# Substitutions in a nanobody directed at an archaeal SWIM-type domain-containing protein

The surface covered by the binder ran from strands of the target, through a loop, to a helix and the loop beyond it. The strands presented charged and aromatic side chains along with accessible backbone, whereas the helix offered a largely hydrophobic face. The target was a SWIM-type domain-containing protein from Archaea, possibly represented here by a single domain, and the binder was a nanobody (VHH) of 116 residues.

Target sequence: MTTEEFKRNKRKVFKRIKSEEELDESLEKSIIEAYGSRGKRAIEVVKSGRVRRDKKRWFVQGREKEYEIVESHCSCYDYVLNIATGKADVDMCYHALAKNIQELLDMQ

Starting nanobody: QLQLVESGGGLVQAGGSLRLSCTASGSADIYGWFRQGPGKEREFVAVIFWDSGDTYYVDSVKGRFTISRDNAKNTLYLQMNSLKSEDTAVYYCAAIVDGDVDKLYWGKGTRVTVSS

Predicted structure:
């Protein structure tokens, strides 16, 4: 279940991503503070160019396959079992987080 | 191209029951129900895994909603009991087809309105 503290931290992080042209070290630390290991993995995905867009559809390359992302929803098992069910303390798996970061960076 | 068609939405009084259906044009590995209330993001309701039959629910519907599937009819169901006004939403059927590139499919939705 997400907390009010997480929601505040998320709002600050995404506001910065919208206003900045790149992920600097301070912003990366804030992403990791809010999302933990999923944040760290999402940053790695973005930096390694594993987020792709095909027209209006978004895909993220995982270890063995690609996963589709729609808004914050992912086809991966972390999303289905932990995120969507509310068992996790964050609102996105690392694939969805990476896509949402990349999408905002692309708007710059 | 997997197509999902929901039905069974409508107006129901609080405390009442409603059964939603979703017919799929083909097979998928994971099926689920999501809902979107007025001014809100689409949220998870329930999921069923095709092979195992395992089910998972958001806490707010546990004990009230039951997801099930009729394999012969390629149809997904959501039995909704003890309905509350906060259950008012457009309900979407969703499916995941597993492959080298996973694909996520959504239906057009069916509206459920719970009146007090």
């Amino acid at each position: 279940m997400t907390t009010e503290e997480f929601k505040r931290n998320k709002r600050k992080v995404f506001k910065r991503i919208k206003s900045e042209e790149e992920l600097d070290e301070s912003l990366e630390k804030s992403i990791i503070e809010a999302y933990g290991s999923r944040g760290k993995r999402a940053i790695e995905v973005v930096k390694s160019g594993r987020v792709r867009r095909d027209k209006k559809r978004w895909f993220v390359q995982g270890r063995e396959k690609e996963y589709e992302i729609v808004e914050s929803h992912c086809s991966c098992y972390d999303y289905v079992l932990n995120i969507a069910t509310g068992k996790a303390d964050v609102d996105m798996c690392y694939h969805a987080l990476a896509k949402n970061i990349q999408e905002l960076l692309d708007m710059q | 191209q997997l197509q999902l068609v929901e039905s069974g939405g409508g107006l129901v009084q609080a405390g009442g029951s409603l059964r939603l259906s979703c017919t799929a044009s083909g097979s998928a590995d994971i099926y689920g129900w999501f809902r979107q209330g007025p001014g809100k993001e689409r949220e998870f309701v329930a999921v069923i895994f095709w092979d195992s039959g395992d089910t998972y629910y958001v806490d707010s519907v546990k004990g009230r909603f039951t997801i099930s599937r009729d394999n012969a009819k390629n149809t997904l169901y959501l039995q909704m009991n003890s309905l509350k006004s906060e259950d008012t939403a457009v309900y979407y059927c969703a499916a995941i087809v597993d492959g080298d590139v996973d694909k996520l499919y959504w239906g057009k939705g069916t509206r459920v309105t719970v009146s007090s």

Residues were numbered sequentially along each chain, without an antibody numbering scheme. In the starting design, nanobody residues I30, V47, F49 and Y56 lay against the target helix at Y77, V80 and L81. The nanobody segment from I96 to W106, spanning its third hypervariable loop, followed the target from K65 to S75 and also reached target F59.

All structures and outcomes were computed from predicted complexes, and none was measured. Each mutant was built on and compared with the current lead, meaning the best design up to that point, initially the starting nanobody.

## L to N at position 104

Asparagine replaced nanobody L104, which had packed against target E68, V70 and H73 and made a backbone hydrogen bond to E68. Introducing it was predicted to lower binding greatly. The mutant could not be placed reliably on the target, plausibly because a small polar amide was a poor replacement for leucine's nonpolar surface.

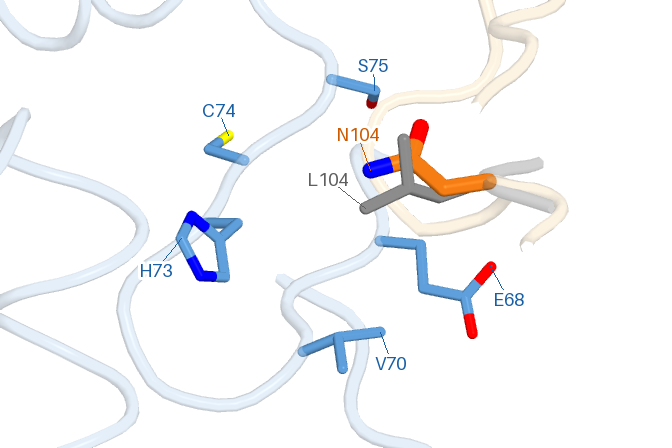
L to N at position 104, laid onto the earlier design's pose, with the old side chain in gray, the new one in orange and target E68, V70 and H73 to S75 in blue. Each close-up shows one of several predicted models, with close polar atoms joined by dashes; the description keeps to bonds found in a majority of the models.

## K to Y at position 103

Nanobody K103, which rested on target F59 close to the like charge of target R57, was changed to tyrosine. Relative to the current lead, predicted binding was essentially unchanged. The ring packed against both residues, and nanobody D102 gained a backbone hydrogen bond with target E68. Relieving the charge repulsion apparently brought little net benefit, and lysine was retained.

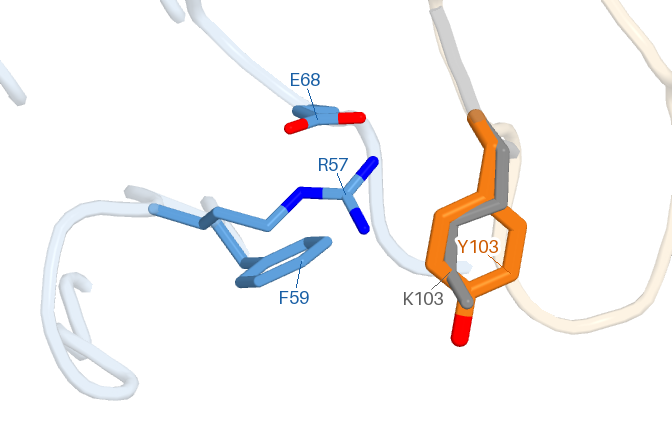
K to Y at position 103, with target R57, F59 and E68.

## K to W at position 103

The same lysine, beside target R57 and F59, was next exchanged for tryptophan. The modelled interaction lost much of its strength against the current lead, and no dependable bound arrangement emerged. Since tyrosine had been tolerated, the larger double ring was a likelier cause than the loss of charge.

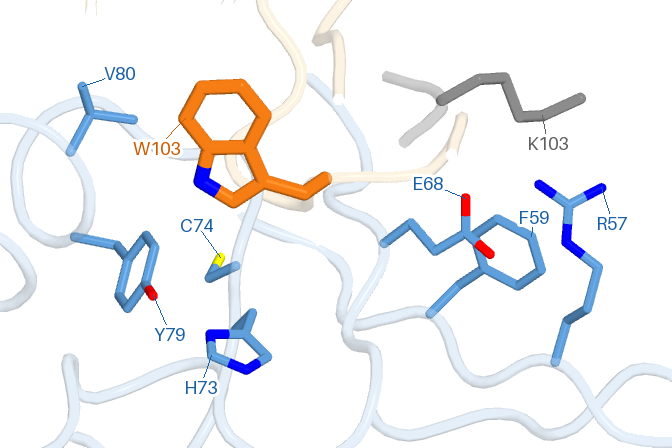
K to W at position 103, laid onto the earlier design's pose, with target residues including R57, F59 and E68.

## I to E at position 96

Glutamate took the place of nanobody I96, which had lain against target S75. The computed effect was strongly unfavorable for binding. The position of the nanobody became uncertain, perhaps because a carboxylate here would have to shed water without a compensating positive charge.

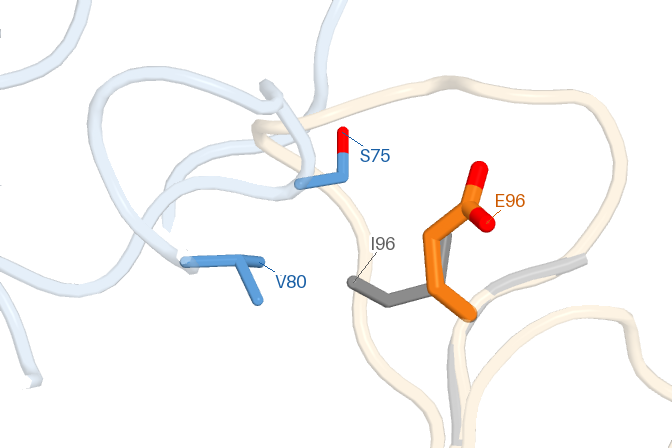
I to E at position 96, laid onto the earlier design's pose, with target S75 and V80.

## D to P at position 100

Nanobody D100, whose backbone was hydrogen-bonded to that of target E66, was changed to proline. This substitution was predicted to leave binding about intact. The hydrogen bond survived, although nanobody L104 no longer packed against target E68. A contact made through the main chain probably depended little on the side chain. Proline was not carried forward.

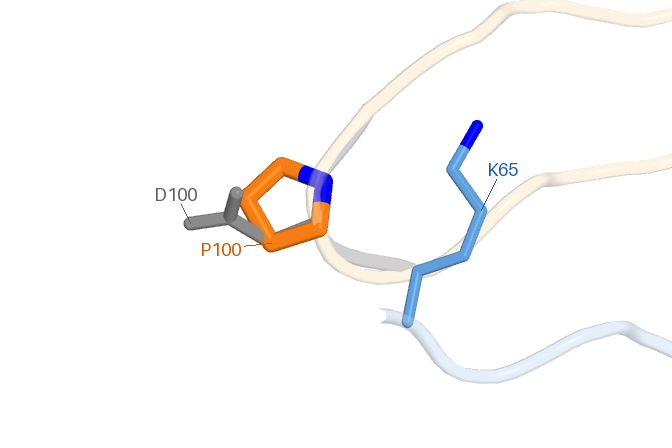
D to P at position 100, with target K65.

## L to I at position 104

Nanobody L104, in contact with target E68, V70 and H73, was replaced by its isomer isoleucine. Compared with the current lead, predicted binding deteriorated sharply, and the modelled complex was too uncertain for contacts to be assigned. Hydrophobicity alone thus seemed insufficient, as branching next to the backbone may have prevented the side chain from fitting.

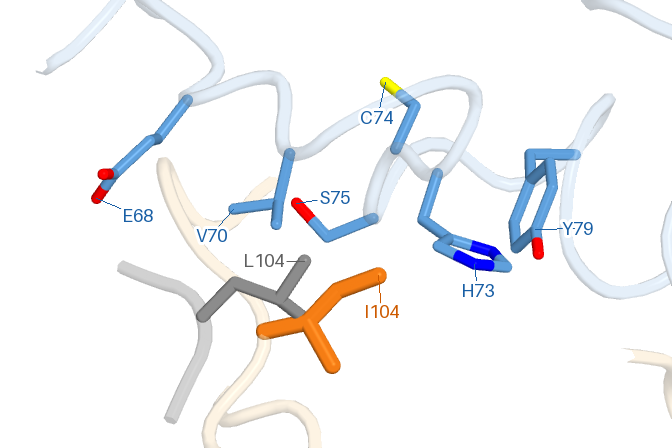
L to I at position 104, with target E68, V70, H73 to S75 and Y79.

## V to K at position 101

Lysine was substituted for nanobody V101, which had sat against target F59 and E66. The mutant's computed interaction was far weaker than that of the current lead. No trustworthy placement was found, despite the opposite charge available on target E66. A compact nonpolar group presumably suited this site better than a long charged one.

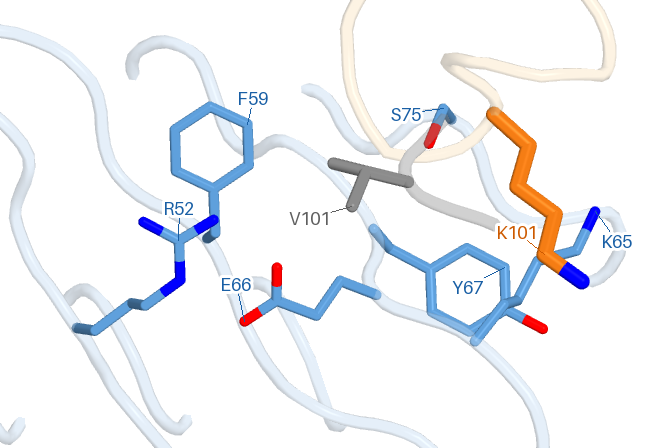
V to K at position 101, laid onto the earlier design's pose, with target residues including F59, K65 and E66.

## I to N at position 96

Nanobody I96, next to target S75, was changed to asparagine. The predicted effect on binding was highly unfavorable, and the mutant had no well-defined bound position. Because a neutral amide had fared poorly just as glutamate had, charge was unlikely to be the whole explanation, and the loss of isoleucine's shape and nonpolar bulk probably mattered.

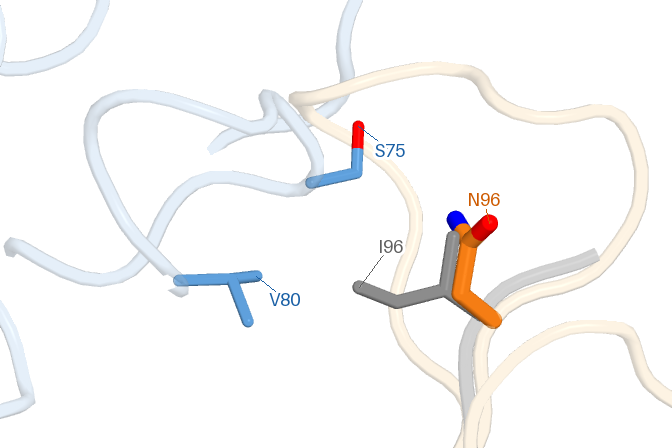
I to N at position 96, laid onto the earlier design's pose, with target S75 and V80.

## D to M at position 98

Methionine replaced nanobody D98, which had formed a salt bridge with target K65. Introducing it was predicted to raise binding, and the mutant became the current lead. M98 packed against target Y77, and nanobody D102 gained a backbone hydrogen bond with target E68. Meanwhile, nanobody I30 and K103 lost their packing with target Y77 and F59, respectively. Covering an aromatic ring with a flexible nonpolar chain may have been worth more than a salt bridge competing with water.

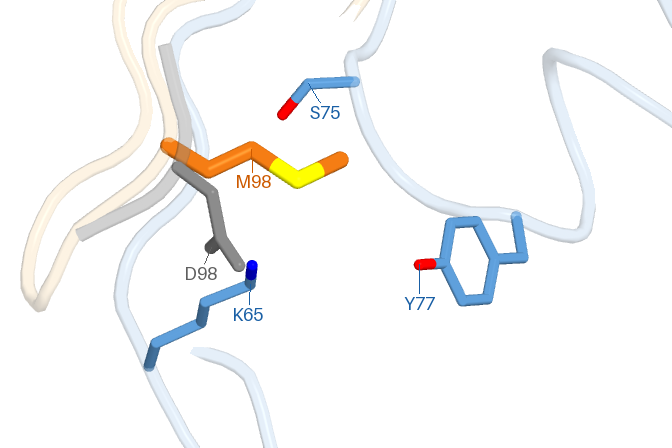
D to M at position 98, with target K65, S75 and Y77.

## V to P at position 47

In the lead carrying M98, the nanobody framework residue V47, which touched target V80, was changed to proline. Modelled binding deteriorated markedly, and no credible docked arrangement remained. Proline lacks a backbone amide hydrogen and restricts the main chain, so it may have distorted the framework facing the target helix.

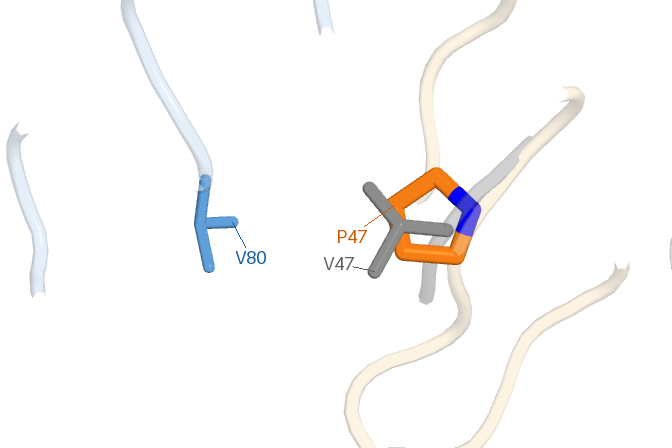
V to P at position 47, with target V80.

## V to L at position 101

Nanobody V101, still against target F59 and E66, was lengthened to leucine. The predicted interaction lost strength against the current lead. Leucine kept the same partners, but the backbone hydrogen bond between nanobody D102 and target E68 disappeared. Together with the lysine result, this suggested that longer side chains here disturbed the neighboring backbone pairing.

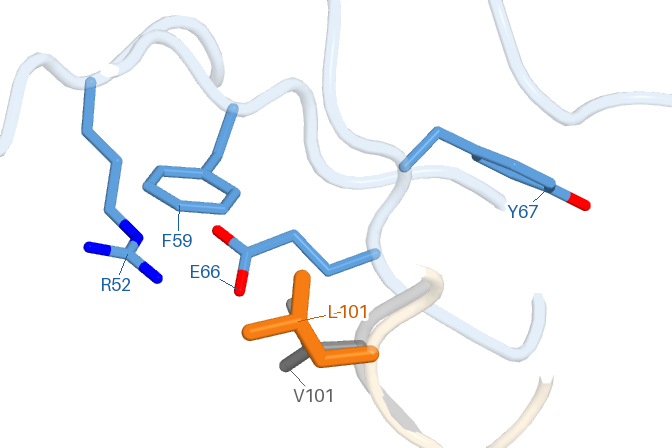
V to L at position 101, with target R52, F59, E66 and Y67.

## D to A at position 102

Alanine replaced nanobody D102. The aspartate had packed against target K65, Y67 and S75, with a salt bridge to K65, a hydrogen bond to S75 and backbone pairing with target E66 and E68. The computed effect was strongly favorable for binding, and A102 joined M98 in the current lead.

Alanine preserved the backbone pairing and the contact with target Y67, and made a backbone hydrogen bond to target S75. Nanobody G99 gained a backbone hydrogen bond to target K65, and nanobody I30 returned to target Y77. A methyl group probably let the loop settle without the cost of partly burying a charge, outweighing the lost salt bridge.

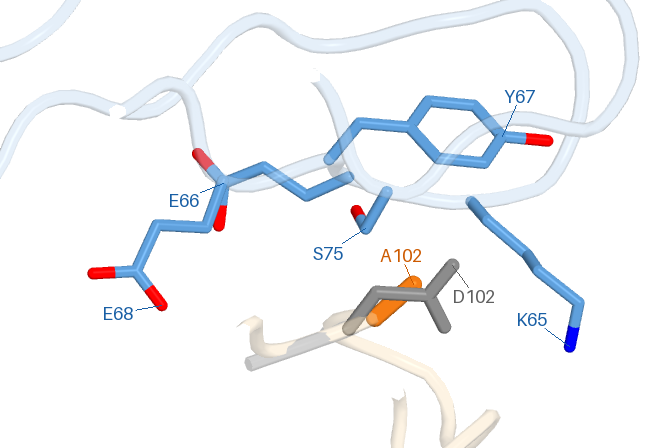
D to A at position 102, with target K65 to E68 and S75.

## I to M at position 30

Nanobody I30, once more in contact with target Y77, was changed to methionine. This substitution was predicted to lower binding. Methionine kept that contact and also reached target V80, so the contacts did not explain the decline.

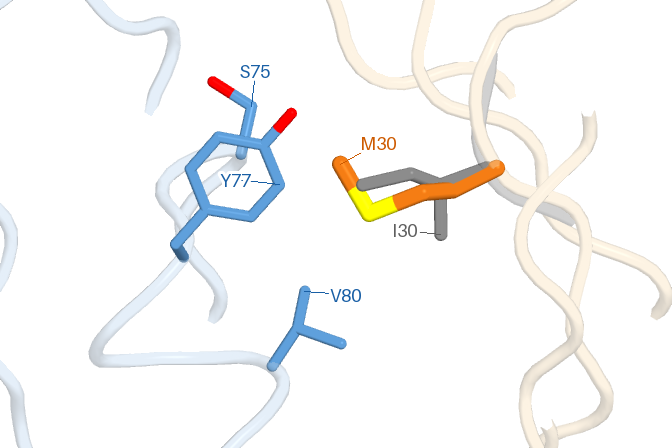
I to M at position 30, with target S75, Y77 and V80.

## F to Y at position 49

Tyrosine replaced nanobody F49, whose ring lay on target Y77, V80 and L81. Relative to the current lead, computed binding deteriorated severely. The new ring touched the same residues, leaving no obvious cause among the contacts. One possibility was that the added hydroxyl was poorly accommodated on this hydrophobic face.

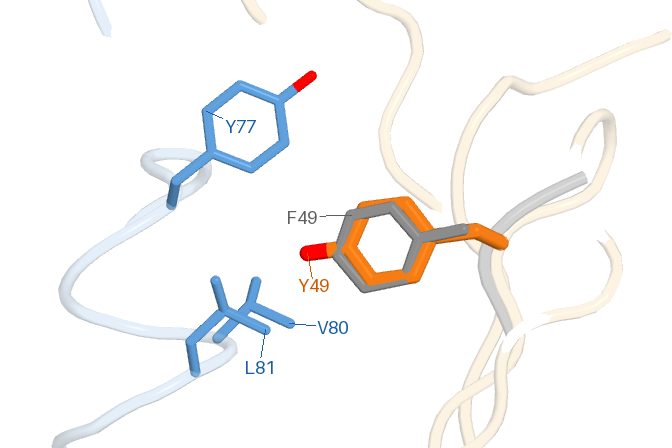
F to Y at position 49, with target Y77, V80 and L81.

## F to Q at position 49

The same phenylalanine, spanning target Y77, V80 and L81, was changed to glutamine. The modelled interaction lost a great deal of strength against the current lead. Glutamine only grazed Y77 and L81 and no longer met V80. Both replacements at this position were consistent with a need for a large, wholly nonpolar side chain.

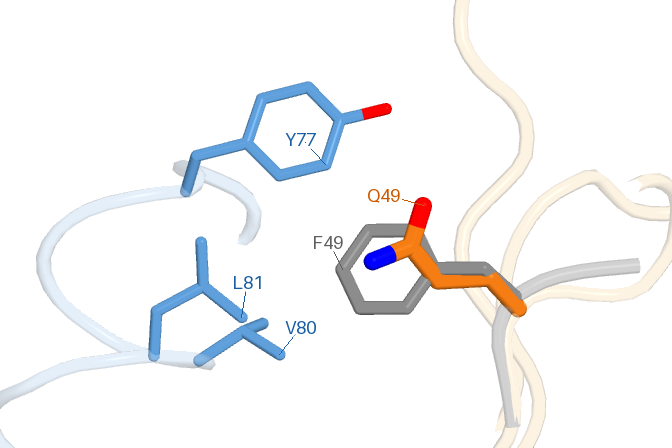
F to Q at position 49, with target Y77, V80 and L81.

## I to M at position 96

Methionine was substituted for nanobody I96, which packed against target S75. The predicted effect was very unfavorable for binding. M96 touched target S75 and V80, but nanobody M98 shifted from target Y77 to S75. Nanobody I30 also left target Y77, and nanobody G99 lost its hydrogen bond to target K65. Given the glutamate and asparagine results, isoleucine's compact, branched shape seemed to help hold the loop in position.

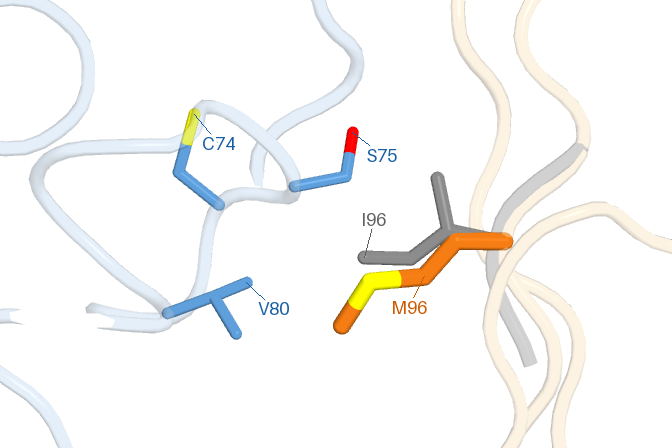
I to M at position 96, with target C74, S75 and V80.

## L to F at position 104

Phenylalanine replaced nanobody L104, which at this stage packed against target V70 and H73 and made a backbone hydrogen bond to target E68. Introducing it was predicted to raise binding, and F104 was added to the current lead.

F104 kept those contacts, extended its packing to target E68, C74 and S75, and added a backbone hydrogen bond to target R57. Elsewhere, nanobody Y56 reached target T85, and nanobody M98 formed a backbone hydrogen bond to target K65. Nanobody K103 was no longer near target R57, and nanobody W106 left target H73. The broad, flat ring probably filled this site more fully than leucine, without asparagine's polarity or isoleucine's branching beside the backbone.

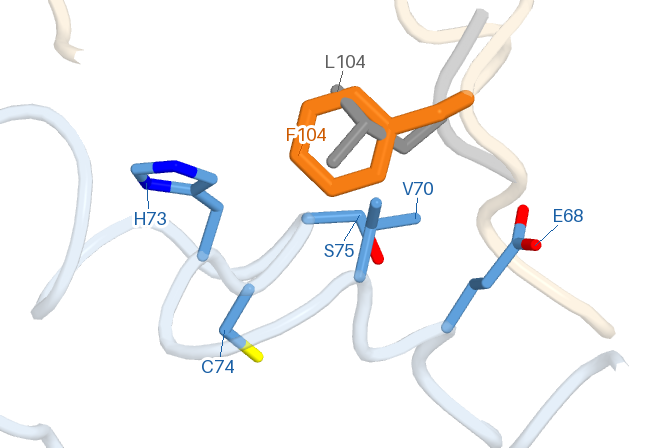
L to F at position 104, with target E68, V70 and H73 to S75.

## I to L at position 30

Nanobody I30, resting on target Y77, was changed to leucine. Relative to the current lead, predicted binding remained about the same. Leucine gave up Y77 and only brushed target V80, suggesting that the original contact contributed little in this design. Isoleucine was retained.

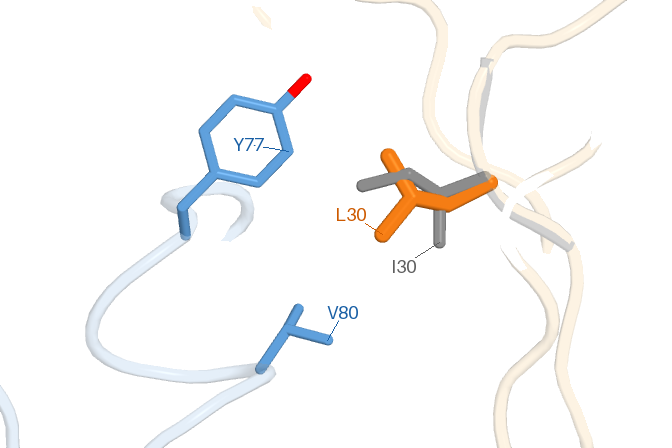
I to L at position 30, with target Y77 and V80.

## The resulting design and the preferences of the target

The best design combined D to M at position 98, D to A at position 102 and L to F at position 104. Its predicted binding was far better than that of the starting nanobody, and its interface was modelled with confidence.

Final nanobody: QLQLVESGGGLVQAGGSLRLSCTASGSADIYGWFRQGPGKEREFVAVIFWDSGDTYYVDSVKGRFTISRDNAKNTLYLQMNSLKSEDTAVYYCAAIVMGDVAKFYWGKGTRVTVSS

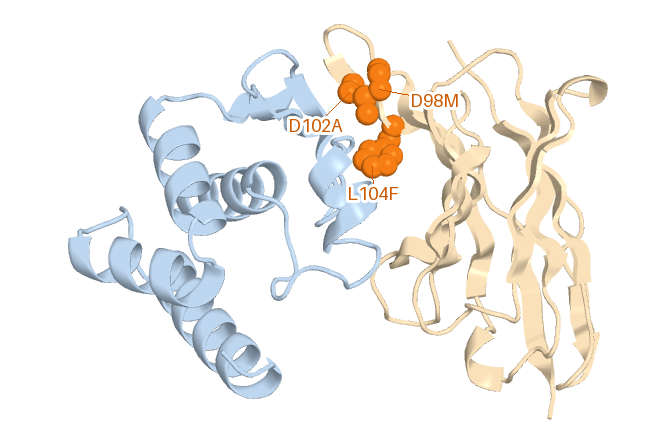
The whole final complex, with the target in pale blue, the nanobody in pale orange and the substituted side chains M98, A102 and F104 as orange spheres.

The predictions favored a nanobody loop that paired its backbone with target E66 and E68 and carried nonpolar side chains of closely matched size. These were isoleucine at 96 against target S75, methionine at 98 against target Y77, valine at 101 against target F59, alanine at 102 against target Y67, and phenylalanine at 104 across target V70 and H73 to S75. On the target helix, they favored keeping nanobody V47 and F49. Nanobody positions 30, 100 and 103 allowed some latitude, accepting leucine, proline and tyrosine, respectively, without clear gain.

The predictions disfavored the polar or charged replacements tried at nanobody positions 49, 96, 101 and 104, and preferred nonpolar residues to the aspartates at 98 and 102 despite their salt bridges with target K65. They also argued against proline at 47, tryptophan at 103, methionine at 30 or 96, leucine at 101 and isoleucine at 104. On this surface, better predicted binding appeared to require the appropriate side-chain shape as well as nonpolar character.